# Redesigning a nanobody against a PaaI family thioesterase, one step at a time

The target is a PaaI family thioesterase from Pseudomonadota, and the binder is a nanobody. Both are numbered sequentially along the chains shown here.

Target: MTIDEIIALLNQQRPACVETLNGKVVEYLPEKNQLSMQFEPGLNCCHSVNIVQGGYVTAMLDAAMAHVTIAAEKFRTNPSSIDINVSFLRPSRAGKHTAVGSIVKLGKTVGYLRAELFNDNGDLTATATSSVYLTRHTPNHS

Starting nanobody: QVQLVESGGGLVQVGGSLRLSCVVSGSIGWILVMGWYRQAPGKRREMVADIIGLDYTDYAGSVKGRFTISRDNAKKTSYLQMNNVKPEDTGVYYCRLLSSGSYWGQGTQVTVSS

Co-folded model of the target and the binder:
Amino acid sequence: MTIDEIIALLNQQRPACVETLNGKVVEYLPEKNQLSMQFEPGLNCCHSVNIVQGGYVTAMLDAAMAHVTIAAEKFRTNPSSIDINVSFLRPSRAGKHTAVGSIVKLGKTVGYLRAELFNDNGDLTATATSSVYLTRHTPNHS
Amino acid sequence: QVQLVESGGGLVQVGGSLRLSCVVSGSIGWILVMGWYRQAPGKRREMVADIIGLDYTDYAGSVKGRFTISRDNAKKTSYLQMNNVKPEDTGVYYCRLLSSGSYWGQGTQVTVSS
């Protein structure tokens, strides 16, 4: 499975929350355990004129962490969040964002992930860490 | 409640063909992988075929070129087309999927007779 095939499969069917945020996978760097998603939250995701609600900021970060895990495990592992810890560093305003998800560690049953969110100017607007439970698609009848 | 229901198993002659179906019912999110596994008498359950997304397929070496997995996303159904079957293909065939959880069907018997 090539990098281009992985990116195409991730974009072929997107979770509804990723579609709501106009999200897509744009880069996968397996040697860095990193995946980048672009999003474009609209005014419908804002709690004021153009400031994206913190829950939607969290959704962009969470999506990047989930997608890097699915990519690295070649679709044979589903990560389910145990926790998500977010630091909001700058307002995220409606418009283009880049979320970078990274694998800190994938254990047997638990993974540790991080993410960073950048606005269109390249400013870091939020960071996240997450522990995830790993459900694996194994060949055993277990 | 997610349920996987296999159908299409039965008796088939050596060199013949059979098509298995697996329908997913209930509320389910993003399906990462759908697959078919089999268990022959006295052996461990083994992977037969997987489909990722709509069109990325992977096969066990013993069935490559004879079996084809496909998926109809609108019907939440996977298919295993078994062509040129051999006695070694006899066993219970299980549908499996990975989504928010990992799920198995109850299995359908395939018996290849000479």

Every structure and every change in binding described below was computed, not measured in a laboratory.

## Step 1: I52V + S100W

I52, in the nanobody's second binding loop (CDR2), rested against the target's F75. S100, in CDR3, made only slight contact with the target's N78, S80 and T135. The substitutions trimmed the first side chain and greatly enlarged the second.

The I52V + S100W change was predicted to hurt binding badly, so the starting design remained the best. The model could not place the variant reliably, leaving no new contacts to read. One possible reason is that bulky tryptophan did not fit where small serine had been.

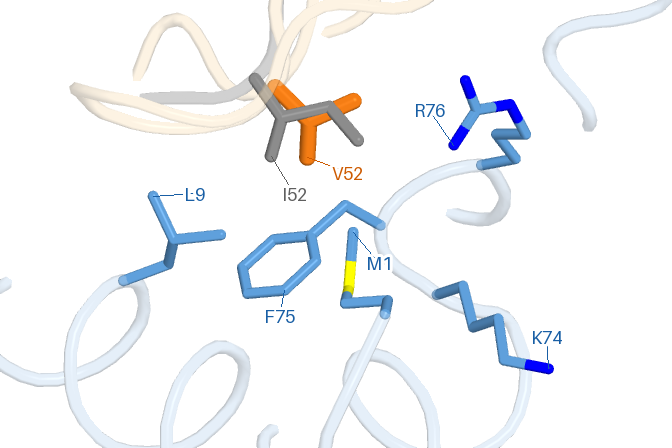
Close-up of I52V laid onto the earlier design's pose, with the old side chain in gray, the new one in orange and target residues, including M1, F75 and R76, in blue. Here and below, any dashes link polar atoms that lie close in one sampled model; the discussion ignores those that don't recur across predictions.

## Step 2: Y56M + R96K

Y56, in CDR2, lay against the target's M1 and L9. R96, in CDR3, sat against H137 and hydrogen-bonded to the backbone of T138.

For the Y56M + R96K variant, predicted binding probably deteriorated, and neither substitution was kept. M56 still touched M1 but not L9, and K96 kept H137 but lost the hydrogen bond to T138. W30 and L54 also lost contacts with the target's first helix and the loop after it. Lysine shares arginine's positive charge but has fewer groups for hydrogen bonding, which may be part of the story.

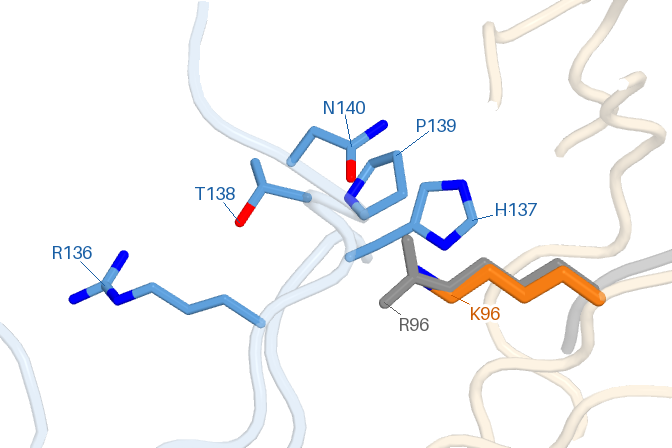
Close-up of R96K near target residues R136, H137 and T138.

## Step 3: I52Q + G53R

This step returned to I52 and its contact with F75, and added its CDR2 neighbor G53, which lightly grazed the target's L9, Q12 and Q13. Both replacements were longer and more polar.

In terms of predicted binding, I52Q + G53R was a large step backward from the best design so far, which stayed in place. Again, no dependable pose emerged. Polar glutamine is probably a poor substitute for isoleucine beside the aromatic ring of F75, though G53R may have done as much harm.

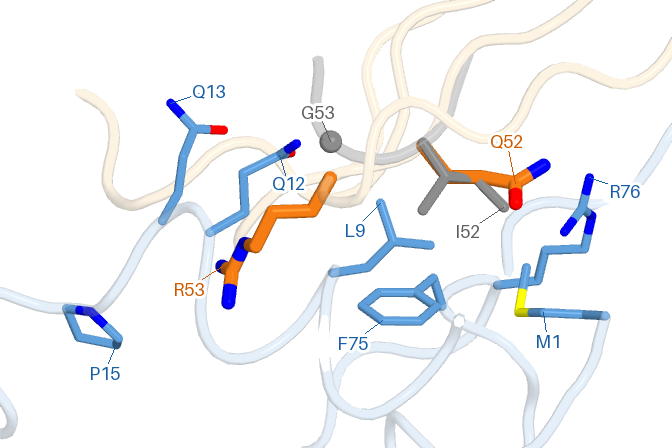
Close-up of I52Q and G53R laid onto the earlier design's pose, near target residues L9, Q12, Q13 and F75.

## Step 4: D55L + D58W

Two CDR2 aspartates were replaced by hydrophobic residues. D55 hydrogen-bonded to the target's Q12, and D58 formed a salt bridge with R76.

With D55L + D58W present, the binder's hold on the target was predicted to loosen, and the design was not adopted. L55 had no lasting contact with the target, and W58 only skimmed R76. W30, L32 and Y37 each picked up a contact, but L54 lost its grip on Q12. The likely cost was polar: neither new side chain could replace the aspartates' hydrogen bond and salt bridge.

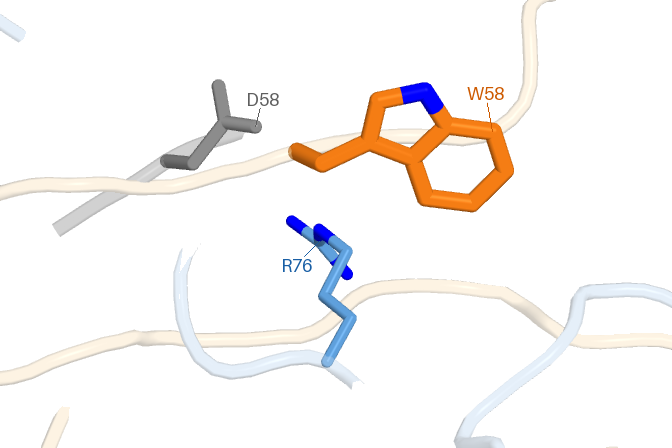
Close-up of D58W near target residue R76.

## Step 5: L54Y + L98W

L54, in CDR2, touched Q12 and Q13 and made a backbone hydrogen bond to Q12. L98, in CDR3, lay across the target's R76, T77, N78, T135 and H137. Both leucines became large aromatics.

As for L54Y + L98W, predicted binding went down sharply, and the best design so far was unchanged. The nanobody shifted on the target. Y54 still reached Q12, now through its side chain, while W98 lost T77 and N78 and gained R136. D50's salt bridge with R76 disappeared as well. The added bulk may have forced the shift, but the two substitutions can't be separated.

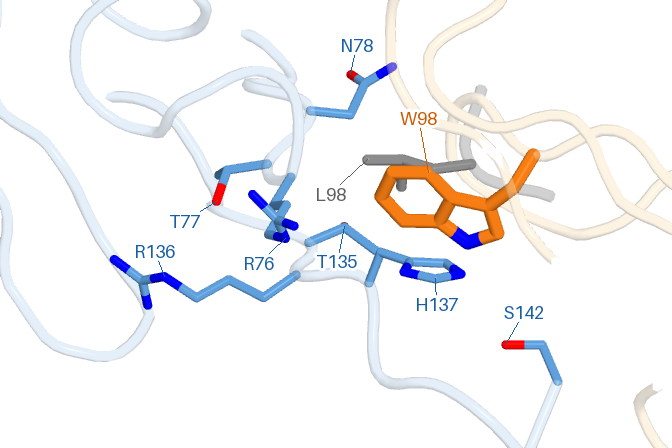
Close-up of L98W near target residues R76, T77, T135, R136 and H137.

## Step 6: L32V + L98H

L32, in CDR1, sat against the target's I70 and N78. It was shortened to valine, while L98, with its broad set of CDR3 contacts, became histidine.

For L32V + L98H, the model expected binding to fall steeply, so both leucines stayed. It gave no trustworthy pose. Replacing leucine with more polar histidine may have weakened a largely nonpolar contact, although L32V could also have contributed.

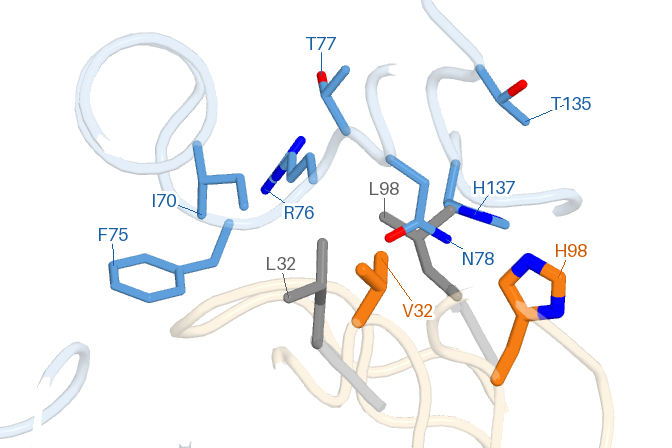
Close-up of L32V and L98H near target residues I70, R76, N78 and H137.

## Step 7: I52R + Y56D

Both sites were in CDR2: I52 against F75, and Y56 against M1 and L9. Each received a charged side chain.

The I52R + Y56D change was predicted to hurt binding severely, and it was dropped. The variant's placement was too uncertain to interpret. Putting charges where two hydrophobic side chains had met hydrophobic target residues is a plausible cause.

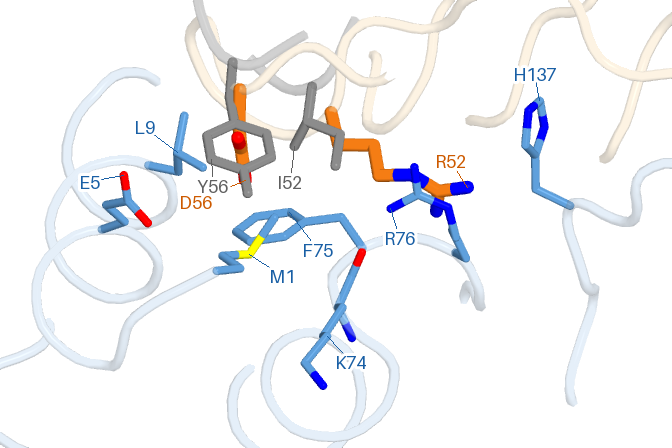
Close-up of I52R and Y56D laid onto the earlier design's pose, near target residues M1, L9, F75 and R76.

## Step 8: D55T + D58E

The two CDR2 aspartates came up again, D55 with its hydrogen bond to Q12 and D58 with its salt bridge to R76. This time the replacements were polar threonine and acidic glutamate.

For the D55T + D58E variant, predicted binding probably improved, and both substitutions were carried forward in a new best design. T55 kept the hydrogen bond to Q12 and also rested against it, while E58 preserved the salt bridge. W30 gained contact with Q13, and I52 with M1. Keeping the polar and charged partnerships probably helped, but the pair can't be credited separately.

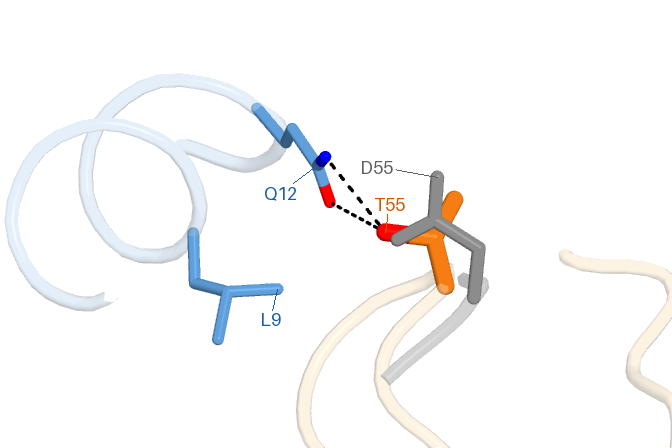
Close-up of D55T near target residues L9 and Q12.

## Step 9: L98F + S99D

In the new best design, L98 touched R76, T77, T135 and H137, and its neighbor S99 made a backbone hydrogen bond to N78. The substitutions introduced an aromatic ring and a negative charge.

In terms of predicted binding, L98F + S99D was a large step backward from the best design so far, and L98 and S99 were retained. F98 touched only H137, and the backbone bond at 99 moved from N78 to H137. W30 lost L10, and V33 lost F75. Larger, charged aspartate may have disturbed this stretch of CDR3, but this step alone can't separate it from L98F.

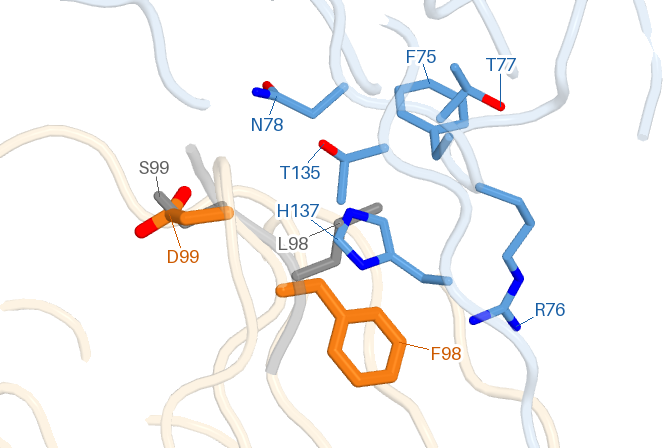
Close-up of L98F and S99D near target residues R76, N78, T135 and H137.

## Step 10: I31L + S102V

I31, in CDR1, just met Q13. S102, in CDR3, had similarly light contact with T135 and R136.

With I31L + S102V in place, the nanobody's hold was predicted to loosen greatly, and the substitutions were set aside. Both new side chains kept the same light contacts. The losses lay elsewhere: I52 left M1, L54 left Q12, and R96 lost its hydrogen bond to T138. The contacts don't show why such modest changes had so large an effect.

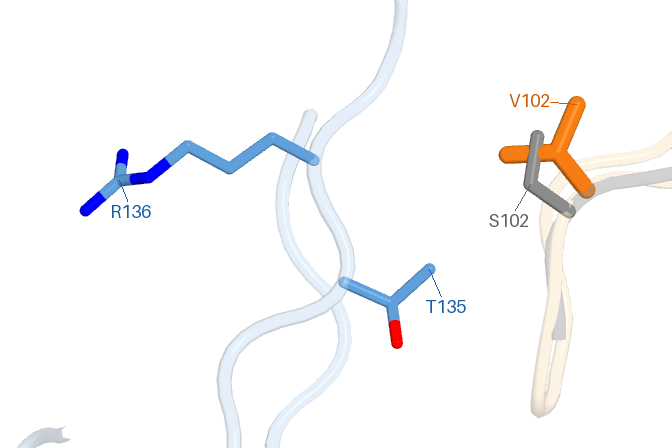
Close-up of S102V near target residues T135 and R136.

## Step 11: E58D + S99Q

This step restored the original aspartate at 58, where E58 was paired with R76, and put glutamine at 99, where S99 bonded to N78 through its backbone.

On E58D + S99Q, predicted binding went down by a wide margin, leaving E58 and S99 in the best design so far. Q99 kept the backbone bond, but D58 only just reached R76 and no longer formed a salt bridge. Aspartate has the same charge as glutamate on a shorter side chain, which may explain that loss, though not necessarily the whole result.

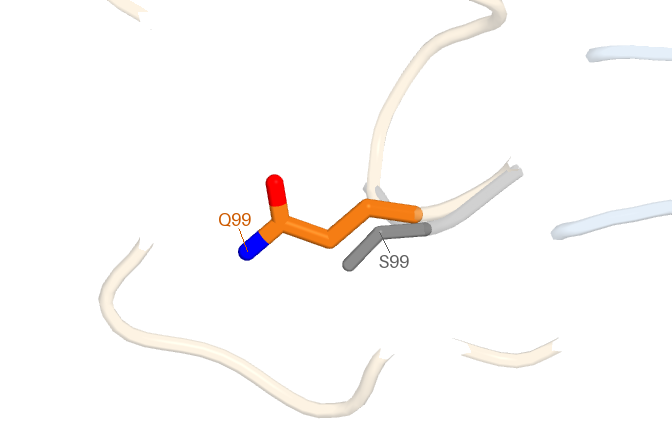
Close-up of S99Q, with no target residue close enough to be drawn.

## Step 12: L54F + T55I

L54 lay against Q12 and Q13, while T55 touched Q12 and hydrogen-bonded to it. Both became larger and hydrophobic.

For L54F + T55I, the model expected binding to fall heavily, and neither was adopted. F54 kept Q12 but lost Q13, and I55 had no stable contact with the target. Isoleucine's side chain can't hydrogen-bond, so the lost link to Q12 is a likely contributor, as it may have been with D55L.

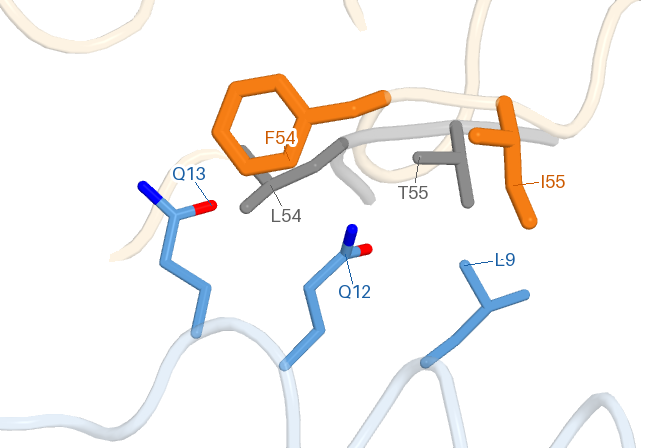
Close-up of L54F and T55I near target residues L9, Q12 and Q13.

## Step 13: Y56E + S102V

Y56 still lay against M1 and L9, and S102 had its light contact with T135 and R136. The first became acidic, the second hydrophobic.

The Y56E + S102V change was predicted to hurt binding, and the best design so far held its place. E56 formed a salt bridge with R76, but D50 lost its own. The new charge therefore seems to have replaced an existing partnership rather than added one, while giving up the contacts with M1 and L9.

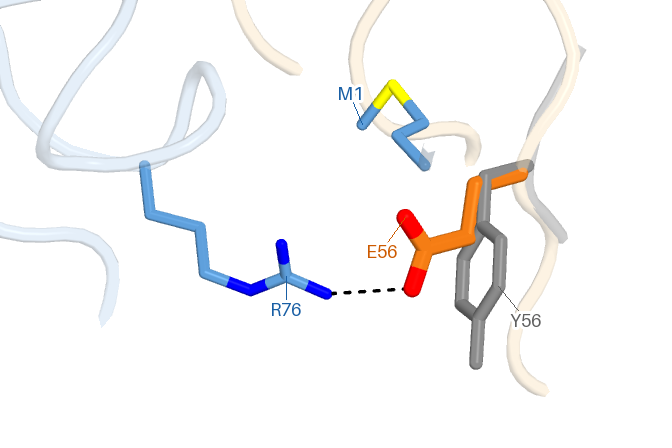
Close-up of Y56E, with the old binder laid onto the new pose, near target residues M1 and R76.

## Step 14: I52L + S99K

I52 now touched both M1 and F75, and S99 kept its backbone bond to N78. Leucine and lysine took their places.

For the I52L + S99K variant, predicted binding probably deteriorated by a large amount, and the original pair stayed. No convincing pose was found. Lysine is much larger than serine and positively charged, which may not suit this spot, but the result doesn't clear I52L.

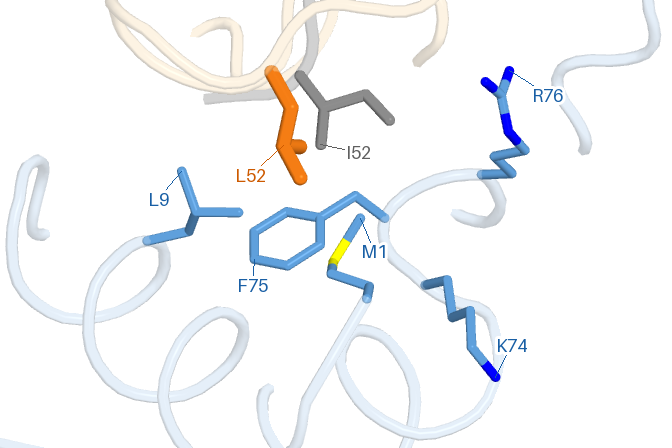
Close-up of I52L laid onto the earlier design's pose, near target residues M1, F75 and R76.

## Step 15: L98F + S102D

L98 again covered R76, T77, T135 and H137, and S102 lightly touched T135 and R136. Phenylalanine and aspartate replaced them.

In terms of predicted binding, L98F + S102D was an improvement over the best design so far, and both were carried forward. F98 now reached N78 and R136 as well as its earlier partners, while D102 only brushed H137. W104 gained contact with H141, and I31 made a backbone hydrogen bond to Q13. The larger aromatic ring probably helped by covering more of the target, though S102D may have contributed too.

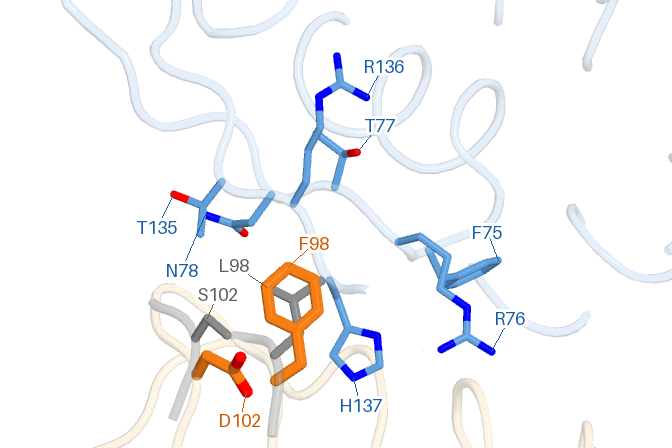
Close-up of L98F and S102D near target residues R76, N78, T135, R136 and H137.

## The final design

The step 15 design was the overall best, combining D55T, D58E, L98F and S102D. It was predicted to bind far better than the starting nanobody.

Final nanobody: QVQLVESGGGLVQVGGSLRLSCVVSGSIGWILVMGWYRQAPGKRREMVADIIGLTYTEYAGSVKGRFTISRDNAKKTSYLQMNNVKPEDTGVYYCRLFSSGDYWGQGTQVTVSS

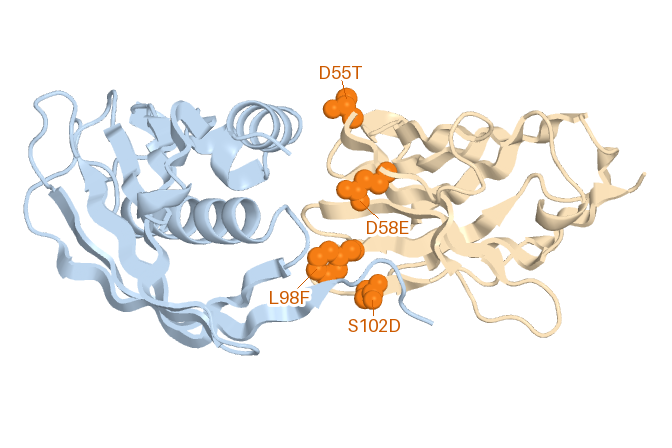
The whole final complex, with the target in pale blue, the nanobody in pale orange and the side chains that differ from the start as orange spheres.

## What this target wants from a binder

The predictions favor a nanobody that meets R76 with negative charge. Glutamate at 58 did this in the best design, alongside D50, which was never varied. Tryptophan at 58 lost the salt bridge, and so did a return to aspartate in the later design.

Position 55 seems to need a side chain that can hydrogen-bond to Q12. Threonine did, while leucine and isoleucine lost the contact. Nearby, the predictions favor keeping isoleucine at 52, facing M1 and F75, and tyrosine at 56, facing M1 and L9. No replacement at either site came out ahead, though each was tested with a partner.

At 98, phenylalanine suits the surface formed by R76, T77, N78, T135, R136 and H137, but its neighbors matter. It appeared in a losing pair with S99D and a winning pair with S102D, which casts suspicion on S99D without proving it. Small serine looks safest at 99, since aspartate, glutamine and lysine all appeared in much weaker designs. Arginine at 96 is also worth keeping for its hydrogen bond to T138.

W30 touches L10, Q13, P15, H67 and I70 in the final model. It was never substituted, so its importance is an inference from its contacts. Overall, the predictions advise against hydrophobic side chains at 55, charge at 52 and larger replacements at 99.